# Nanobody variants against a DUF3806 domain-containing protein

A tryptophan on a strand, next to an aspartate, marks the site studied on this DUF3806 domain-containing protein. Beside it lie a helical face and several loops. The binder is a 120-residue nanobody. All structures and binding outcomes here are computed, and none is measured.

Target sequence: MALHYLSAVRLLHRADEDKARALYADVIEALEQHCTDVGVDWCGNELNITVLLTTDGEQYVAIAGRESLPWHDDRSEIGGWKAVHIDNAHGQSKVIYDTTAAEGEPPGDMSLEPLAEEVGTYVNGWRAEHGG

Starting nanobody: EVQLAESGGGLVEPGGSLRLSCAASGRGFIFPVMGWGRQAPGKQRELVATISILGLILYVDSVKGRFTISRDNAKNTVYLQMNSLKPEDTAVYYCNALARRPGGPLTLSWGQGTQVTVSS

Structure prediction before any mutation:
Amino acid sequence: MALHYLSAVRLLHRADEDKARALYADVIEALEQHCTDVGVDWCGNELNITVLLTTDGEQYVAIAGRESLPWHDDRSEIGGWKAVHIDNAHGQSKVIYDTTAAEGEPPGDMSLEPLAEEVGTYVNGWRAEHGG
Amino acid sequence: EVQLAESGGGLVEPGGSLRLSCAASGRGFIFPVMGWGRQAPGKQRELVATISILGLILYVDSVKGRFTISRDNAKNTVYLQMNSLKPEDTAVYYCNALARRPGGPLTLSWGQGTQVTVSS
């Protein structure tokens, strides 16, 4: 009953990924009505929902709130949705959707359909222009 | 490219302690899982401990209660505190990290290793 190293590493990664996907399943499902390659990603504790644009990961859309997404189901601090096209190949970024509110103001619009529609329209347009 | 830099190995008496450190780096890479393996002379590399970014941990049975893995997510650094060391813990200890760019494929990378010797 030996625990293979690669299996242990994959198990832990899957457990974190499953938690992130479960926490934001509604957002992921809304996005998936409009485009493909929706996932989750994190650097340190900074969680984002992603839509992959290139297979090497150099370009993607990152979706979060005013800051990164929390690793819990209390969404009170998200403050809206913000989607940003990250282009690491050219060192550029472009905000494509933003309903986030400044700290201390009423929360921004948390509706999923406008977010998903705008991101989907952007991603599909980008893919049509770039063959991808 | 991903680079892993281990430190903290050395010679220690049985019952002693050592603390290993490993910093992962690579422009644009994230490290969802980090850990430690070890390889004694003439043996296959084995799991020692592994930790996810959320703090889920696995240990090989032979080190449970004696070794503690932890990580500093801001620095992409993993640590192994080794207490109550035994001669059978003697090995080259290898840091490892599961790495990817956001949305990209997962790759398991290993460091060059640091020697731990437990001998009287």
């Amino acid at each position: 009953m030996a625990l293979h190293y690669l299996s242990a590493v994959r198990l832990l990664h899957r457990a974190d990924e499953d938690k992130a996907r479960a926490l934001y399943a509604d957002v992921i499902e809304a996005l998936e009505q409009h485009c493909t390659d929706v996932g989750v990603d994190w650097c340190g504790n900074e969680l984002n929902i992603t839509v992959l644009l290139t297979t090497d990961g150099e370009q993607y859309v990152a979706i979060a709130g005013r800051e990164s997404l929390p690793w819990h189901d209390d969404r009170s601090e998200i403050g809206g949705w913000k989607a940003v096209h990250i282009d690491n190949a050219h060192g550029q970024s472009k905000v494509i959707y933003d309903t986030t509110a400044a700290e201390g103001e009423p929360p921004g619009d948390m509706s999923l359909e406008p977010l998903a529609e705008e991101v989907g329209t952007y991603v599909n347009g980008w893919r049509a222009e770039h063959g991808g | 490219e991903v680079q892993l830099a281990e430190s903290g190995g050395g010679l220690v008496e049985p019952g002693g302690s050592l603390r290993l450190s490993c910093a992962a780096s690579g422009r644009g890479f994230i490290f969802p899982v980090m850990g430690w393996g070890r390889q004694a002379p003439g043996k296959q590399r084995e799991l020692v401990a592994t930790i996810s970014i959320l703090g889920l941990i696995l240990y090989v049975d032979s080190v449970k209660g004696r070794f503690t893995i932890s990580r500093d997510n801001a620095k992409n650094t993993v640590y192994l505190q080794m207490n109550s060391l035994k001669p059978e813990d003697t090995a080259v200890y290898y840091c490892n990290a599961l790495a990817r760019r956001p949305g990209g494929p997962l790759t398991l990378s290993w460091g060059q290793g640091t020697q731990v010797t437990v001998s009287s």

Numbering is sequential along each chain and follows no antibody scheme. Initially, the nanobody's framework meets target Y5, while its CDR loops cover target V9, L12, H13 and D16 and reach D41 and W42. Each variant is built on and compared with the incumbent, the best design so far. Changes always refer to the nanobody.

## 1. V33L and S52N

V33L in CDR1 with S52N in CDR2 is computed to be unfavorable. In the incumbent, V33 rests against target V9, L12 and H13, and S52 touches L12 and hydrogen-bonds to D16. The variant has no reliable pose. Both replacements are larger and may crowd the helix.

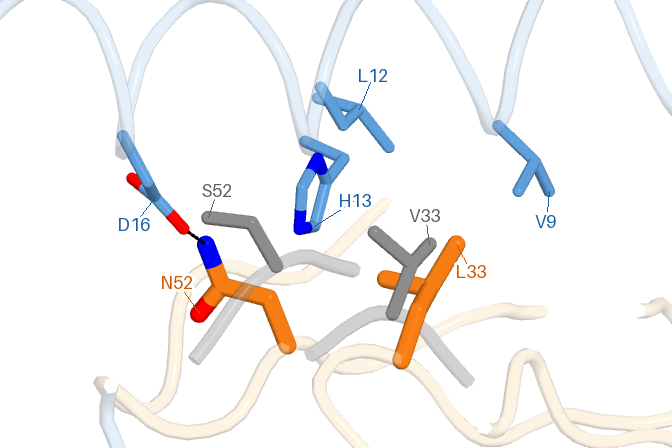
V33L and S52N near target V9, L12, H13 and D16, with old side chains gray, new ones orange and target residues blue. In every panel, a dashed line is a polar contact in that particular model; only those that persist from model to model count as bonds in the text.

## 2. L98E and G103V

The CDR3 pair L98E and G103V is predicted to be deleterious. L98 lies against target V9 and H13, and the G103 backbone hydrogen-bonds to target D41. The variant cannot be placed with confidence. Burying a carboxylate or restricting a flexible glycine could each be responsible.

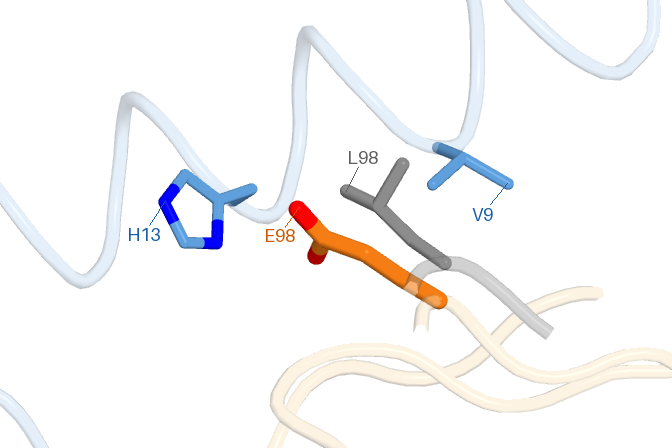
L98E beside target V9 and H13.

## 3. L108D

L108D in CDR3 is predicted to be neutral, and the incumbent stays. Aspartate contacts target L6 as leucine does, with minor contact shifts in CDR1. Tolerance of a charge suggests that this position is partly exposed.

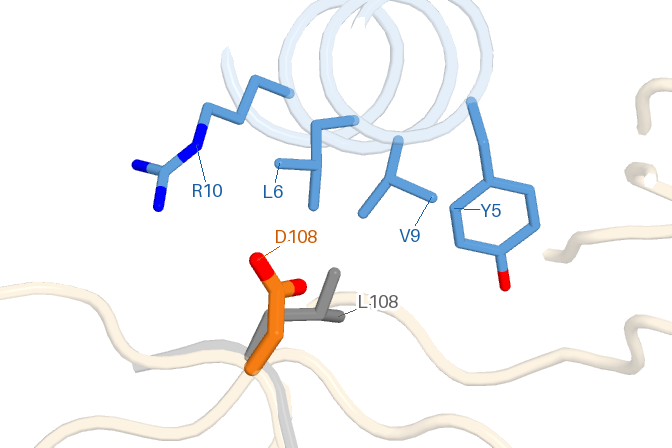
L108D with target Y5, L6, V9 and R10.

## 4. T50K

For T50K in CDR2, the prediction is deleterious. The threonine sits against target L12, whereas the lysine variant yields no dependable pose. A long, charged side chain probably fits poorly against this nonpolar part of the helix.

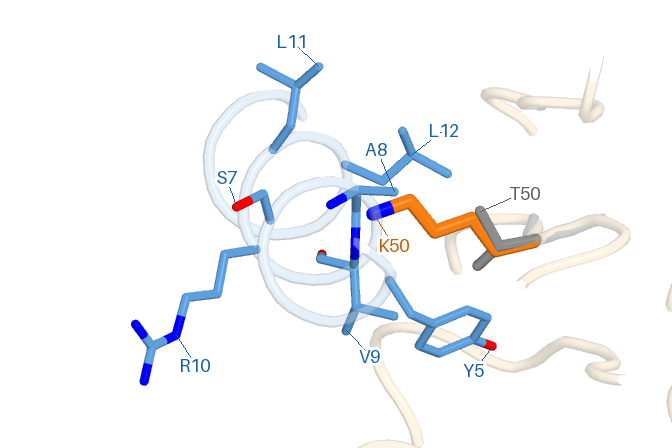
T50K, laid onto the earlier design's pose, near target Y5, A8, V9 and L12.

## 5. P102L

P102L in CDR3 is computed to be favorable and becomes the incumbent. Leucine keeps proline's contacts with target D41 and Y60, while nanobody P32 loses touch with target W42. The contacts alone do not explain the gain, although leucine may fill the space better or relax the loop.

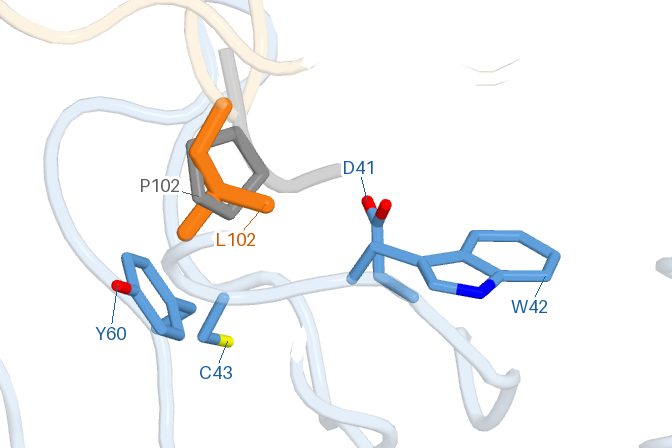
P102L beside target D41, W42, C43 and Y60.

## 6. I30T and L54G

Together, I30T in CDR1 and L54G in CDR2 are predicted to be strongly beneficial, and both are carried forward. I30 leans on target W42, whereas threonine only grazes that region. Glycine gives up leucine's packing against target D16, K19 and W71, but keeps the backbone hydrogen bond to D16 and adds one to W71.

Elsewhere, nanobody R100 switches its salt bridge from target D41 to E17, the L106 backbone bonds to target R10, and the I53 backbone releases D16. Removing bulk may let the loops settle differently, but neither change can be credited alone.

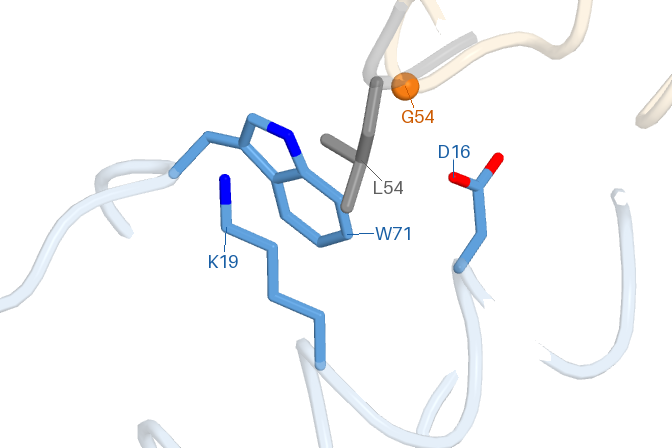
L54G with target D16, K19 and W71.

## 7. R101Q

The predicted effect of R101Q in CDR3 is neutral, so it is not adopted. Arginine forms a salt bridge with target E58, while glutamine makes no persistent contact. The bridge apparently contributes little, as is common for exposed ion pairs.

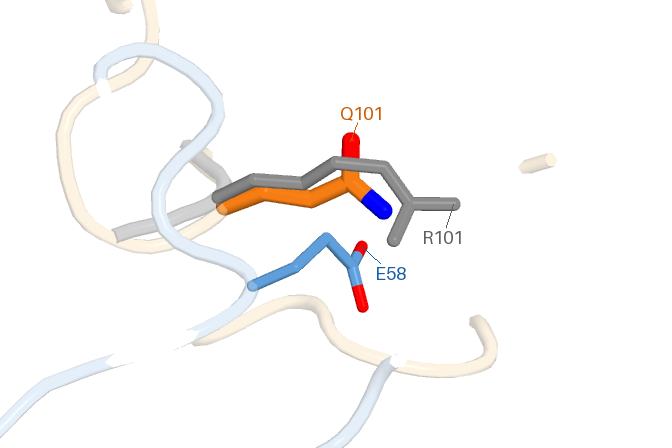
R101Q and target E58.

## 8. V33K and G103R

Combining V33K in CDR1 with G103R in CDR3 is computed to be strongly unfavorable. V33 contacts target V9, L12 and H13, and G103 now just brushes target L52 and T55. No reliable pose emerges. As in variants 1 and 2, enlarging these residues may cause crowding, here with added charge.

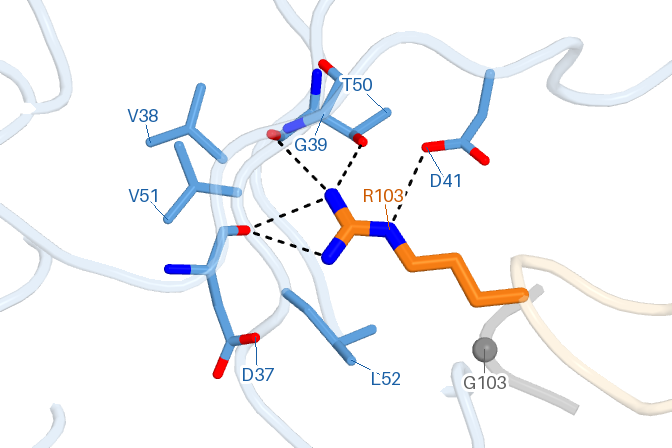
G103R near target D41, T50, V51 and L52.

## 9. S52L and L98R

S52L in CDR2 plus L98R in CDR3 is predicted to be strongly deleterious, and the pose becomes uncertain. Leucine cannot reproduce serine's hydrogen bond to target D16, and arginine brings charge to where L98 covers target V9 and H13. Either could account for the result.

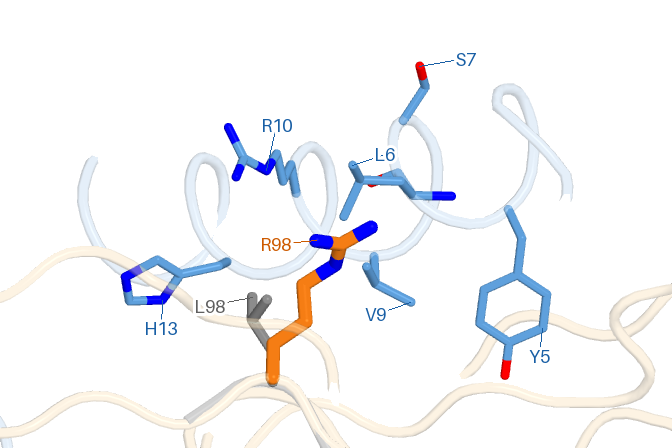
L98R, laid onto the earlier design's pose, near target Y5, V9, R10 and H13.

## 10. S52A and L56A

The CDR2 changes S52A and L56A are jointly computed to be unfavorable. A52 lacks the hydroxyl that bonds to target D16 and only skims L12 and D16. A56 trades leucine's packing on target L12 and A15 for a faint touch on L12. Both losses plausibly matter, and this variant does not separate them.

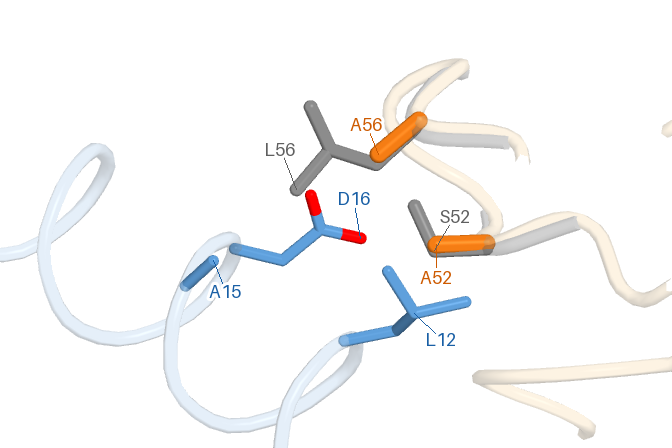
S52A and L56A with target L12, A15 and D16.

## 11. L58Q

With L58Q in CDR2, the prediction is neutral and the incumbent stands. Leucine makes only marginal contact with target A8, while glutamine lies against L12. The position seems peripheral enough to accept a polar residue.

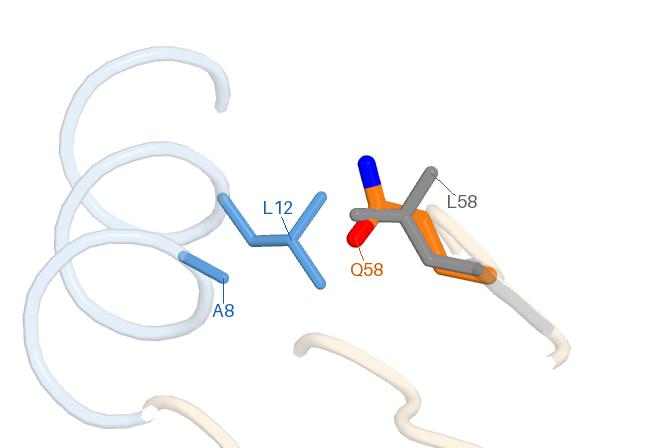
L58Q beside target A8 and L12.

## 12. S52Q and G54F

S52Q with G54F, both in CDR2, is computed to be strongly unfavorable. In the incumbent, S52 hydrogen-bonds to target D16, and the G54 backbone bonds to D16 and W71. The variant lacks a trustworthy pose, perhaps because the larger residues disrupt this compact network.

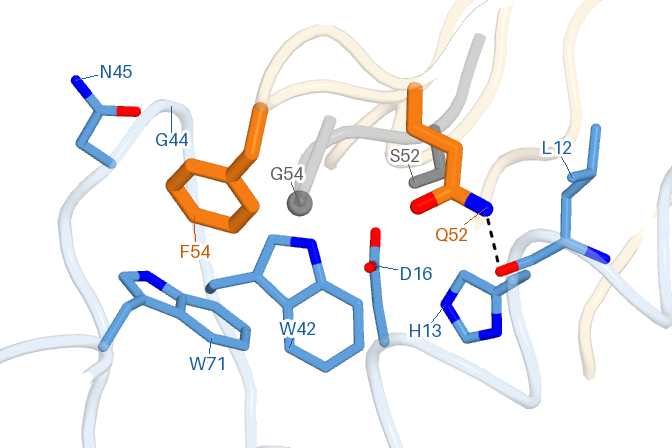
G54F and S52Q near target L12, D16, W42 and W71.

## 13. R100Q

R100Q in CDR3 is predicted to be neutral and is not retained. The salt bridge to target E17 gives way to glancing contacts with target H13 and D41. This bridge also appears dispensable, so its formation is unlikely to explain the gain in variant 6.

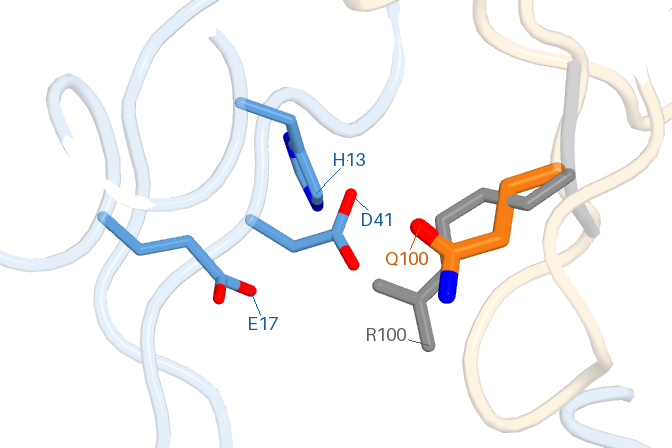
R100Q with target H13, E17 and D41.

## 14. G54F

On its own, G54F in CDR2 is predicted to be deleterious. Phenylalanine keeps the backbone bond to target D16 and packs against target D16, W42, L47 and W71, but the backbone bond to W71 disappears. The extra packing evidently fails to compensate, suggesting that close backbone approach matters more here. The penalty is smaller than in variant 12, which implicates S52Q there as well.

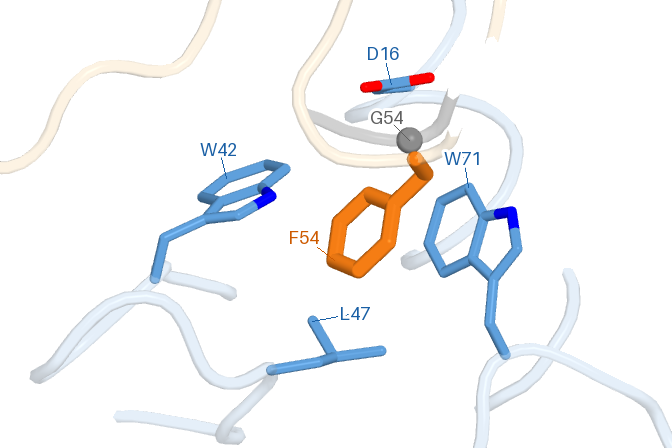
G54F among target D16, W42, L47 and W71.

## 15. I53T and G54Y

The adjacent CDR2 changes I53T and G54Y are computed to be strongly unfavorable. I53 contacts target W42 and N45. Threonine keeps the W42 contact, hydrogen-bonds to it and bonds to D16 through its backbone. Tyrosine packs against target D16, K19 and W71 and hydrogen-bonds to K19.

However, the backbone bond from position 54 to W71 is lost, as is that from nanobody N73 to target N45. These losses may outweigh the additions, though the size of the penalty is not clearly explained.

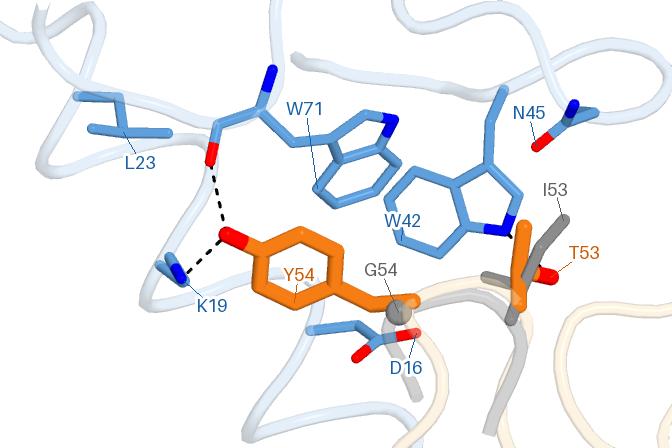
I53T and G54Y with target D16, K19, W42, N45 and W71.

## 16. L102Y and L106R

In CDR3, L102Y with L106R is predicted to be deleterious. Tyrosine keeps leucine's contacts with target D41 and Y60 but exchanges target L52 for T50. Arginine adds a hydrogen bond to target H13 and a salt bridge to E17, while losing the backbone bond to R10. Nanobody T30 gains hydrogen bonds, and V33 leaves target L12. The contacts give no clear cause, and the added polar interactions bring no net predicted benefit.

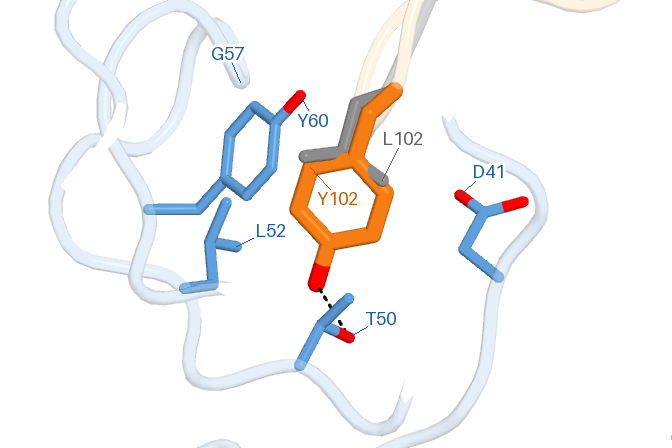
L102Y near target D41, T50, L52 and Y60.

## 17. G54W and L108I

G54W in CDR2 with L108I in CDR3 is computed to be unfavorable. Tryptophan spreads across target D16, K19, A20, L23 and W71, yet lacks glycine's backbone bond to W71. Isoleucine keeps leucine's contact with target L6, and nanobody L106 loses its bond to target R10. Given variants 3 and 14, G54W is the likelier cause.

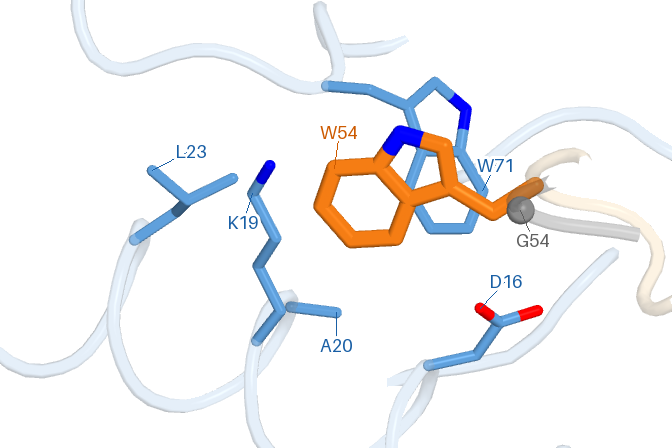
G54W against target D16, K19, A20, L23 and W71.

## 18. I53H and L108F

I53H in CDR2 with L108F in CDR3 is predicted to be beneficial, and both enter the incumbent. Histidine keeps isoleucine's contact with target W42, drops N45 and restores a backbone bond to D16. Phenylalanine shifts the packing at position 108 from target L6 to Y5 and V9.

The gain comes despite lost contacts from nanobody V33, N73 and L106 to target L12, N45 and R10, respectively. Both rings may suit their aromatic neighbors, but their separate contributions are unknown.

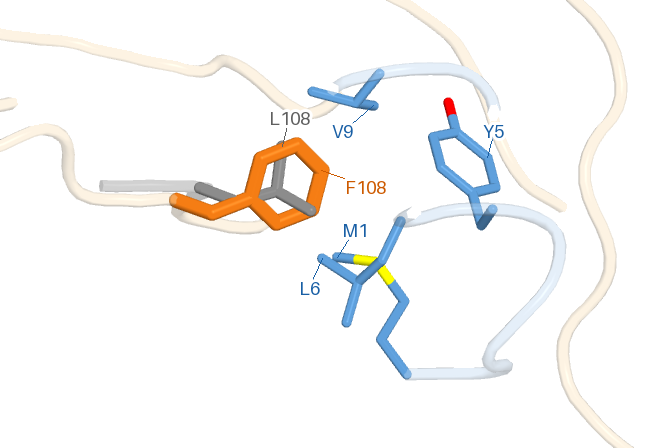
L108F with target M1, Y5, L6 and V9.

## The resulting design

Variant 18 is the best design overall, carrying I30T, I53H, L54G, P102L and L108F. It is computed to be strongly favorable relative to the start, and its interface is predicted with confidence.

Final nanobody: EVQLAESGGGLVEPGGSLRLSCAASGRGFTFPVMGWGRQAPGKQRELVATISHGGLILYVDSVKGRFTISRDNAKNTVYLQMNSLKPEDTAVYYCNALARRLGGPLTFSWGQGTQVTVSS

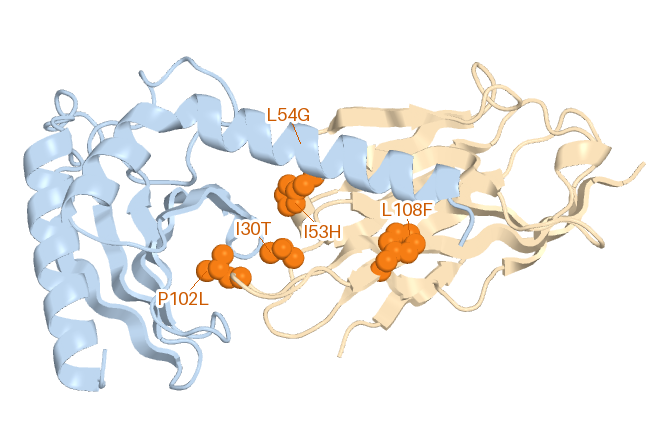
The final complex, with the target pale blue, the nanobody pale orange and side chains that differ from the start as orange spheres.

## What the predictions favor for this target

Along the target helix, the predictions favor compact, uncharged side chains: nanobody V33 and L98 against target V9 and H13, and nanobody T50 against target L12. Target Y5 is met by nanobody L47, N96, W110 and F108.

Around target D16, they favor a small hydrogen-bonding serine at nanobody position 52 and glycine at 54, whose backbone reaches both D16 and W71. On the target strands, leucine at 102 is preferred to proline. T30, H53 and F108 are each supported only as part of a pair.

The features to avoid are aromatic bulk at 54, charge at 50 and, on the evidence of paired changes, charge at 33 or 98, replacement of S52 and enlargement of G103. Positions 58, 100 and 101 each accept glutamine with little predicted effect, so the salt bridges at 100 and 101 appear individually optional.